Q: The target is a DUF2508 domain-containing protein from Eubacteriales: MLKKLLNRPTGYETRAISFRREYAELTDRLETIRTNFDNVSDESVIDALIYEENAVLCRLSALYRKARESGIRLEFPDEFSIK

The starting antibody Fv, numbered sequentially along each chain, is: VH: QVQLVQSGAEVKKPGSSVKVSCKASGGTINTRYISWVRQAPGQGLEWMGGILPFGGYTNYAQKFQGRVTITADESTSTAYMELSSLRSEDTAVYYCARLTATDEAFSMDVWGKGTTVTVSS VL: QSVLTQPPSVSAAPGQKVTISCSGSSSNIGNNGVSWYQQLPGTAPKLLIYDNNERPSGIPDRFSGSKSGTSATLGITGLQTGDEADYYCGTDDDSLLLAIVFGGGTKLTVL

Predicted structure:
Amino acid sequence: MLKKLLNRPTGYETRAISFRREYAELTDRLETIRTNFDNVSDESVIDALIYEENAVLCRLSALYRKARESGIRLEFPDEFSIK
Amino acid sequence: QVQLVQSGAEVKKPGSSVKVSCKASGGTINTRYISWVRQAPGQGLEWMGGILPFGGYTNYAQKFQGRVTITADESTSTAYMELSSLRSEDTAVYYCARLTATDEAFSMDVWGKGTTVTVSS
Amino acid sequence: QSVLTQPPSVSAAPGQKVTISCSGSSSNIGNNGVSWYQQLPGTAPKLLIYDNNERPSGIPDRFSGSKSGTSATLGITGLQTGDEADYYCGTDDDSLLLAIVFGGGTKLTVL
């Protein structure tokens, strides 16, 4: 993690930025894995890619679960709804 | 090239339910958060909720809590939004959209074409 | 009553330039990147600009974006009649995750 995360000021804003950054990293990694599927026919390499994909998906799930447990809002309040 | 393909238009009576589907084509649905957004005639965009299909984690806008249920079926790459106890104010186009992220922001980079739901007696 | 304020309409002639403003606060536009969405009549919104000024593949460079402080601007040059649409700004809020706050939309008319 970057020094910014270790020495950040108080507030959930920093956690939201950290969440977004990790979400971006994990989803970019999934895109890369899927592109590699398109370029591979070796059965052992395909198996390794499947394993890596599942690991990244588990990290994404854990990221979401951690955010929910920490009390960061995951929903849009009614007063911010667009008319 | 991922596309989100939504189910067809629906006409419903007040008090009934509607379930709209959103199928990923050209990829899988389980890698990104899928949001549901509606737009009443002549109005702006209103976020309803969303799901992370892997793990089935959902969140809902407070306005719709208790009336909306969002689900996903990873095997068919399809997300669903069900809205119950329909009223005339629920007449709208319902969109699904994929959420993507950079270090600077989230954005909705792929949208379904929308499903028109009309609630009338 | 949108969190982000946009003018309800703007207009200009074909070939001209137009700008569309989006005003927010420090917790949304001030701290987070801005996206812009084009909604052509009868169609779904489409991502036009992300991260203040980045264009997705397939969006021509006559569409541009900028941000200063708590305000963002979409610029469109070389206006075409096919650019008539509703335009929405969107951004994160520091208090929310996995959600985008939208502006109320701006109707662009090409006269």

A: All structures and binding effects here are computational predictions, not experimental measurements.

Q: Heavy R32 rests on target T27 and forms a salt bridge with target E31. True or false: heavy R32Y strengthens binding.

A: False; predicted binding is essentially unchanged. The tyrosine finds no lasting contact, suggesting the salt bridge is dispensable. The starting design remains the template, the best design so far.

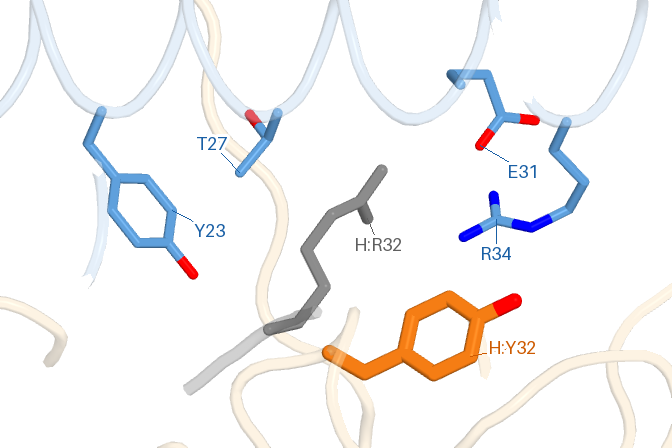
Heavy R32Y near target Y23, T27, E31 and R34, with the old side chain gray, the new orange and target residues blue. Only one of the repeated predictions is pictured each time, with dashes for its possible hydrogen bonds; a bond that most other predictions lack is treated as absent in the text.

Q: Heavy E104 makes a backbone hydrogen bond to target R20. Is binding stronger or weaker with heavy E104S?

A: Neither; it is predicted to be about equal, so the template stays. Serine keeps the bond, which probably doesn't need the glutamate side chain.

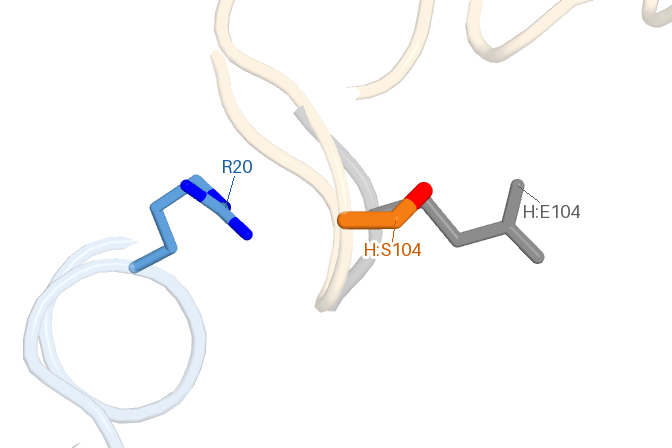
Heavy E104S beside target R20, with the old binder laid onto the new pose.

Q: Heavy Y33 lies against target Y23, heavy L52 against target L60 and Y64, and heavy E104 bonds to target R20. Might heavy Y33R/L52I/E104I bind more poorly?

A: Yes, far poorer binding is expected. No reliable pose emerges, and no single mutation can be blamed.

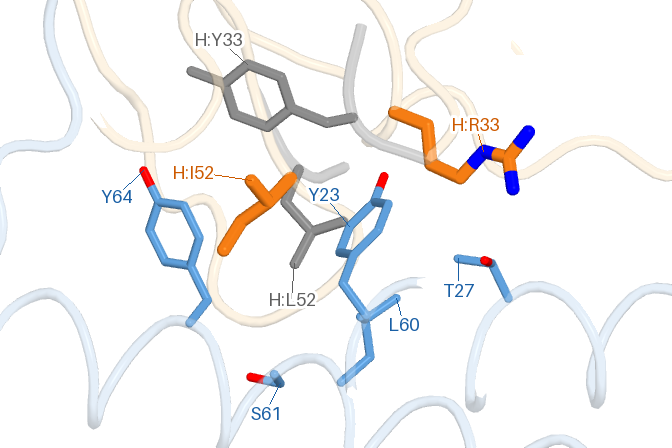
Heavy L52I/Y33R overlaid on the earlier pose, near target Y23, L60 and Y64.

Q: Light L98 nestles among target F19, Y23 and Y64. How does light L98Q change predicted affinity?

A: It falls sharply, leaving the binder's placement uncertain. In this template, a polar amide may be a poor substitute for leucine among aromatic rings.

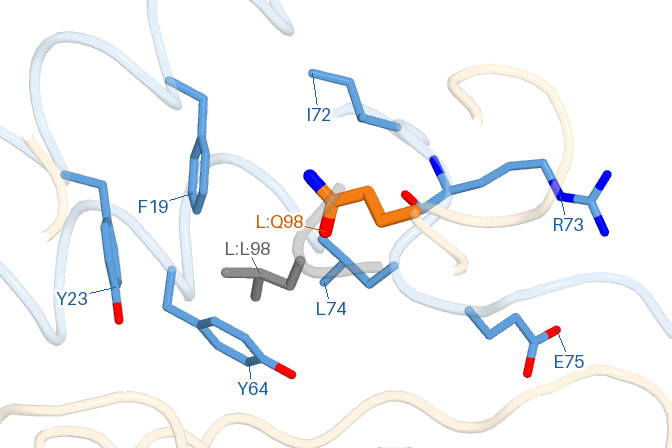
Light L98Q overlaid on the earlier pose, near target F19, Y23 and Y64.

Q: Heavy A105 only grazes target R20. Is heavy A105Q better, worse or equivalent?

A: Equivalent in the predictions, and not adopted. Glutamine also just brushes target R20, which may explain the tolerance.

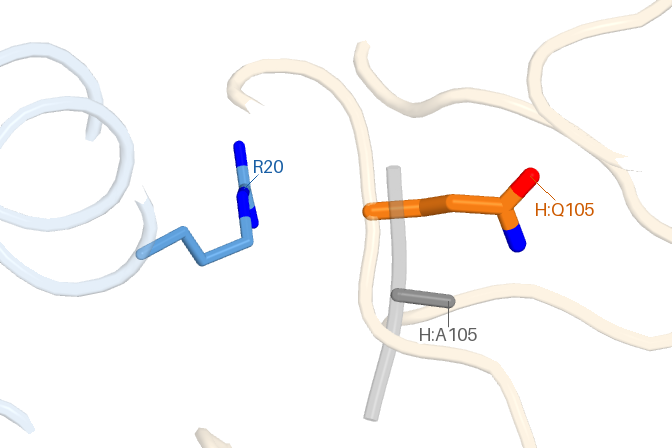
Heavy A105Q beside target R20.

Q: Heavy T31 touches target L30, and heavy Y57 target S61 and Y64. Light L97 contacts target A16, F19, I72 and L74, and pairs backbones with target R73. True or false: heavy T31S/Y57T with light L97E strengthens binding.

A: False; predicted binding gets much weaker, with no dependable pose. Burying glutamate in a hydrophobic patch is a plausible cause, though this candidate doesn't isolate it.

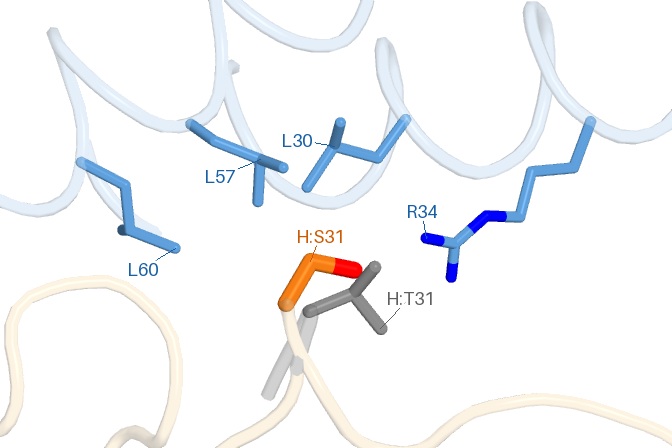
Heavy T31S overlaid on the earlier pose, near target L30, R34, L57 and L60.

Q: Heavy F106 sits against target F19, R20 and Y23. Stronger or weaker with heavy F106W?

A: Neither; modelled binding is about equal. Tryptophan meets the same residues, so there seems to be room but no reward for a larger ring. The template keeps phenylalanine.

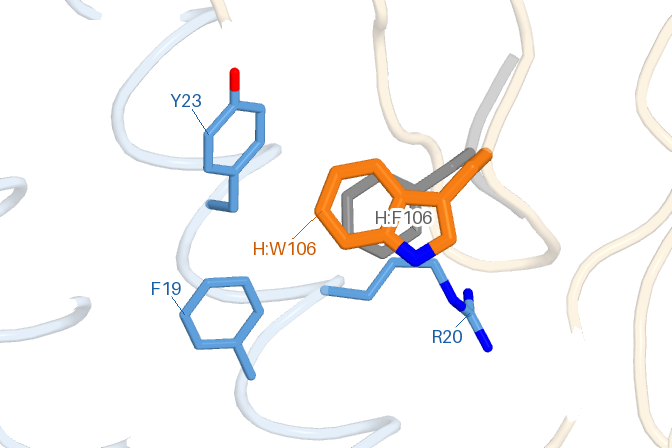
Heavy F106W beside target F19, R20 and Y23.

Q: Heavy T102 makes only glancing contact with target R20 and A24. Might heavy T102I bind more poorly?

A: Yes, much poorer binding is expected, and no convincing pose forms. Threonine's sparse contacts don't explain the loss.

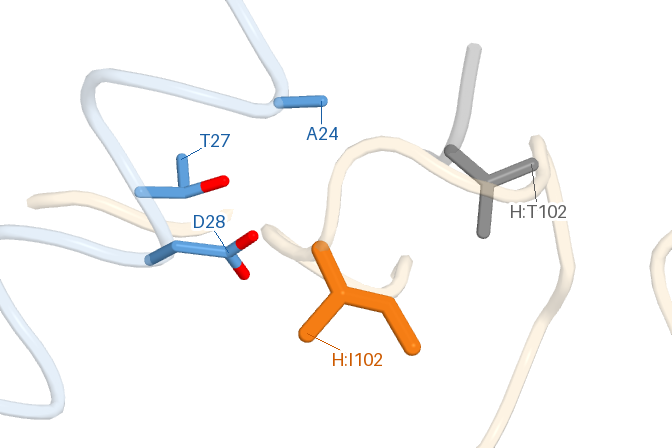
Heavy T102I overlaid on the earlier pose, near target A24, T27 and D28.

Q: Heavy R32 contacts target T27 and E31, heavy A105 skims target R20, and light L98 meets target F19, Y23 and Y64. What does heavy R32Y/A105Q with light L98Q do?

A: Predicted affinity rises, and this candidate becomes the template. The pose shifts: heavy Y32 touches target T27 and hydrogen-bonds to target E31, which also gains a salt bridge from heavy R98. Light Q98 lies against target F19 and hydrogen-bonds to target Y64, while heavy Q105 stays peripheral.

Separately, these mutations are neutral or very harmful, so the benefit appears to depend on combining them. Perhaps the shifted pose lets light Q98 satisfy its amide.

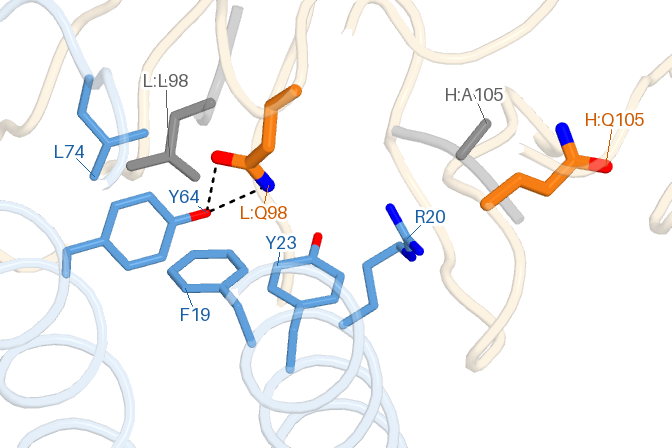
Light L98Q and heavy A105Q near target F19, R20, Y23 and Y64.

Q: Heavy Y32 now contacts target T27 and E31. Is heavy Y32H better, worse or equivalent?

A: A better predicted binder, and the new template. Histidine keeps both neighbors without the hydrogen bond. The pose moves again, bringing heavy W47 onto target E75 and light L96 onto target F76 and P77. The smaller ring may allow better seating elsewhere.

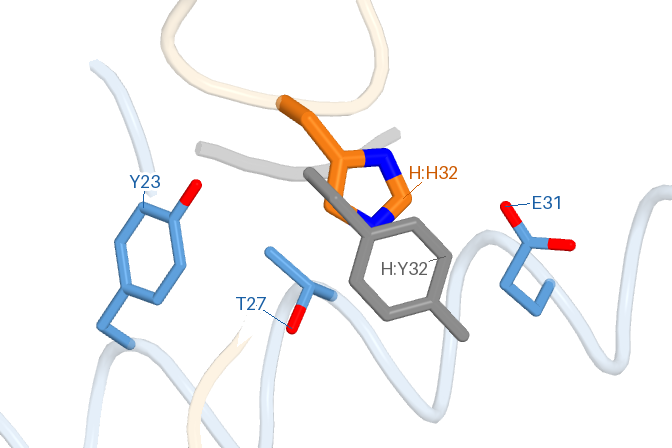
Heavy Y32H beside target Y23, T27 and E31.

Q: Heavy F54 covers target L57, C58 and S61. True or false: heavy F54L strengthens binding.

A: False; computed binding is far weaker, without a trustworthy pose. This stretch of helix may need a broad, flat ring.

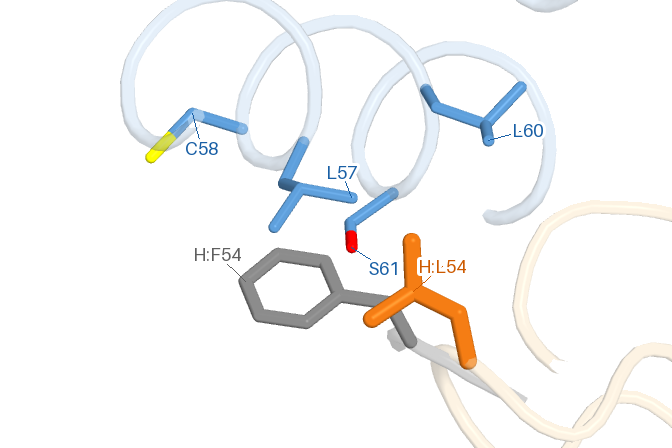
Heavy F54L near target L57, C58, L60 and S61.

Q: Heavy N30 brushes target L57, light D92 forms a salt bridge with target R20, and light A99 grazes target F76. Stronger or weaker with heavy N30T and light D92N/A99I?

A: Much weaker, by prediction. In a shifted pose, heavy T30 stays marginal and light I99 reaches target R73 and L74. Target R20 loses both the salt bridge and its bond to heavy E104. That may outweigh the added packing, though the mutations' effects can't be separated.

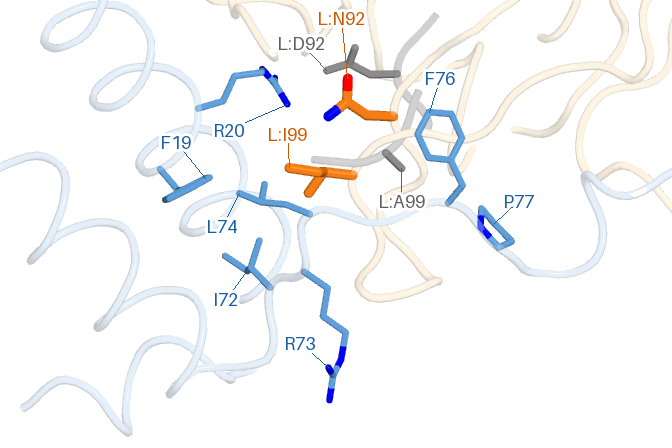
Light A99I/D92N near target R20, R73, L74 and F76.

Q: Heavy G26 has no stable contact, heavy Y57 spans target S61, Y64, R65 and R68, and heavy A101 meets target Y23 and A24. Might heavy G26N/Y57Q/A101I bind more poorly?

A: Yes, far poorer binding is expected, with no settled pose. Losing the ring, crowding the alanine's site or restricting the glycine's backbone could each contribute.

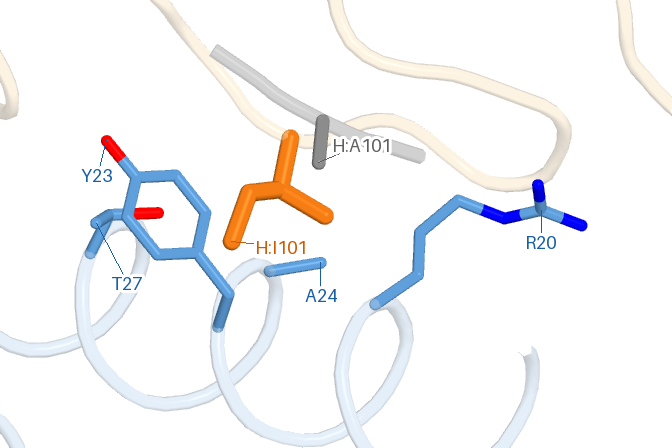
Heavy A101I overlaid on the earlier pose, near target R20, Y23, A24 and T27.

Q: Heavy Y33 touches target Y23 and Y64, heavy L52 target L60 and Y64, and heavy R98 pairs with target E31. How does affinity respond to heavy Y33S/L52R/R98N?

A: Predicted affinity drops steeply, and the pose is unresolved. Removing a ring and a salt bridge while charging a hydrophobic site probably disrupts too much.

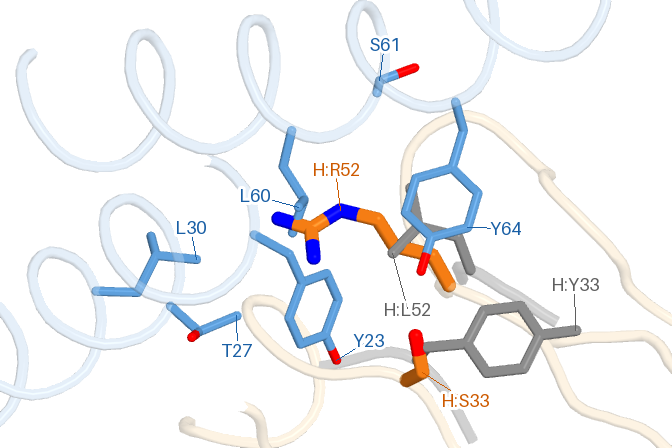
Heavy L52R/Y33S overlaid on the earlier pose, near target Y23, L60 and Y64.

Q: Heavy T31 rests on target L30, while heavy F54 and Y57 line the target helix from L57 to R68. Is heavy T31G/F54Y/Y57F better, worse or equivalent?

A: A worse predicted binder. Heavy G31 scarcely reaches the target, heavy Y54 keeps the old contacts, and heavy F57 loses target R68. Reduced packing may be responsible, but a cost from the new hydroxyl can't be excluded.

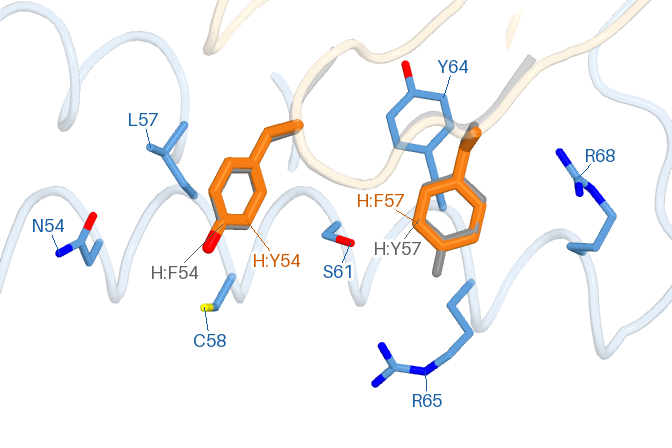
Heavy Y57F/F54Y near target L57, C58, S61, Y64, R65 and R68.

Q: Heavy Y33 contacts target Y23 and Y64, heavy T102 skims target R20 and A24, and light D92 pairs with target R20. True or false: heavy Y33F/T102F with light D92Y strengthens binding.

A: False; predicted binding gets far weaker, with no credible pose. As in earlier losses, a bulkier heavy 102 or an uncharged light 92 may be involved.

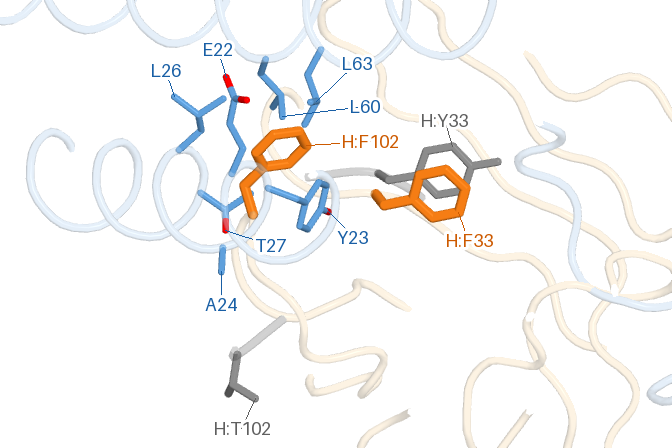
Heavy T102F/Y33F overlaid on the earlier pose, near target Y23, A24, T27 and L60.

Q: Which design comes out best overall?

A: The one carrying heavy R32H/A105Q and light L98Q. It is predicted to bind far better than the start, with moderate confidence in its interface: VH: QVQLVQSGAEVKKPGSSVKVSCKASGGTINTHYISWVRQAPGQGLEWMGGILPFGGYTNYAQKFQGRVTITADESTSTAYMELSSLRSEDTAVYYCARLTATDEQFSMDVWGKGTTVTVSS VL: QSVLTQPPSVSAAPGQKVTISCSGSSSNIGNNGVSWYQQLPGTAPKLLIYDNNERPSGIPDRFSGSKSGTSATLGITGLQTGDEADYYCGTDDDSLLQAIVFGGGTKLTVL

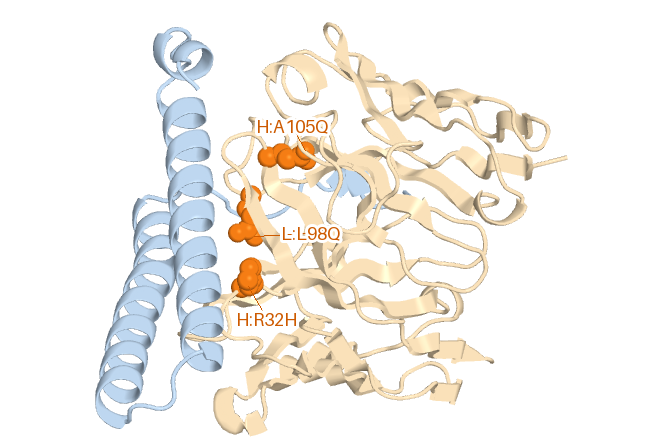
The final complex, with the target pale blue, the binder pale orange and side chains that differ from the start as orange spheres.

Q: What does this target want from a binder?

A: The predictions favor aromatic and hydrophobic cover over target F19, Y23 and the L57–R68 helix: rings at heavy 33, 54, 57 and 106, and leucines at heavy 52 and light 97. Around this core, light D92 and heavy R98 complement the charges of target R20 and E31, while heavy W47 and light L96 hold the target loop around F76. Several of these preferences rest only on contacts or combined mutations.

They also favor histidine over tyrosine at heavy 32, and glutamine at light 98 only alongside the heavy-chain changes. They argue against leucine at heavy 54 and bulky hydrophobic residues at heavy 102 and, less certainly, against putting charges in the core or removing the acid that faces target R20.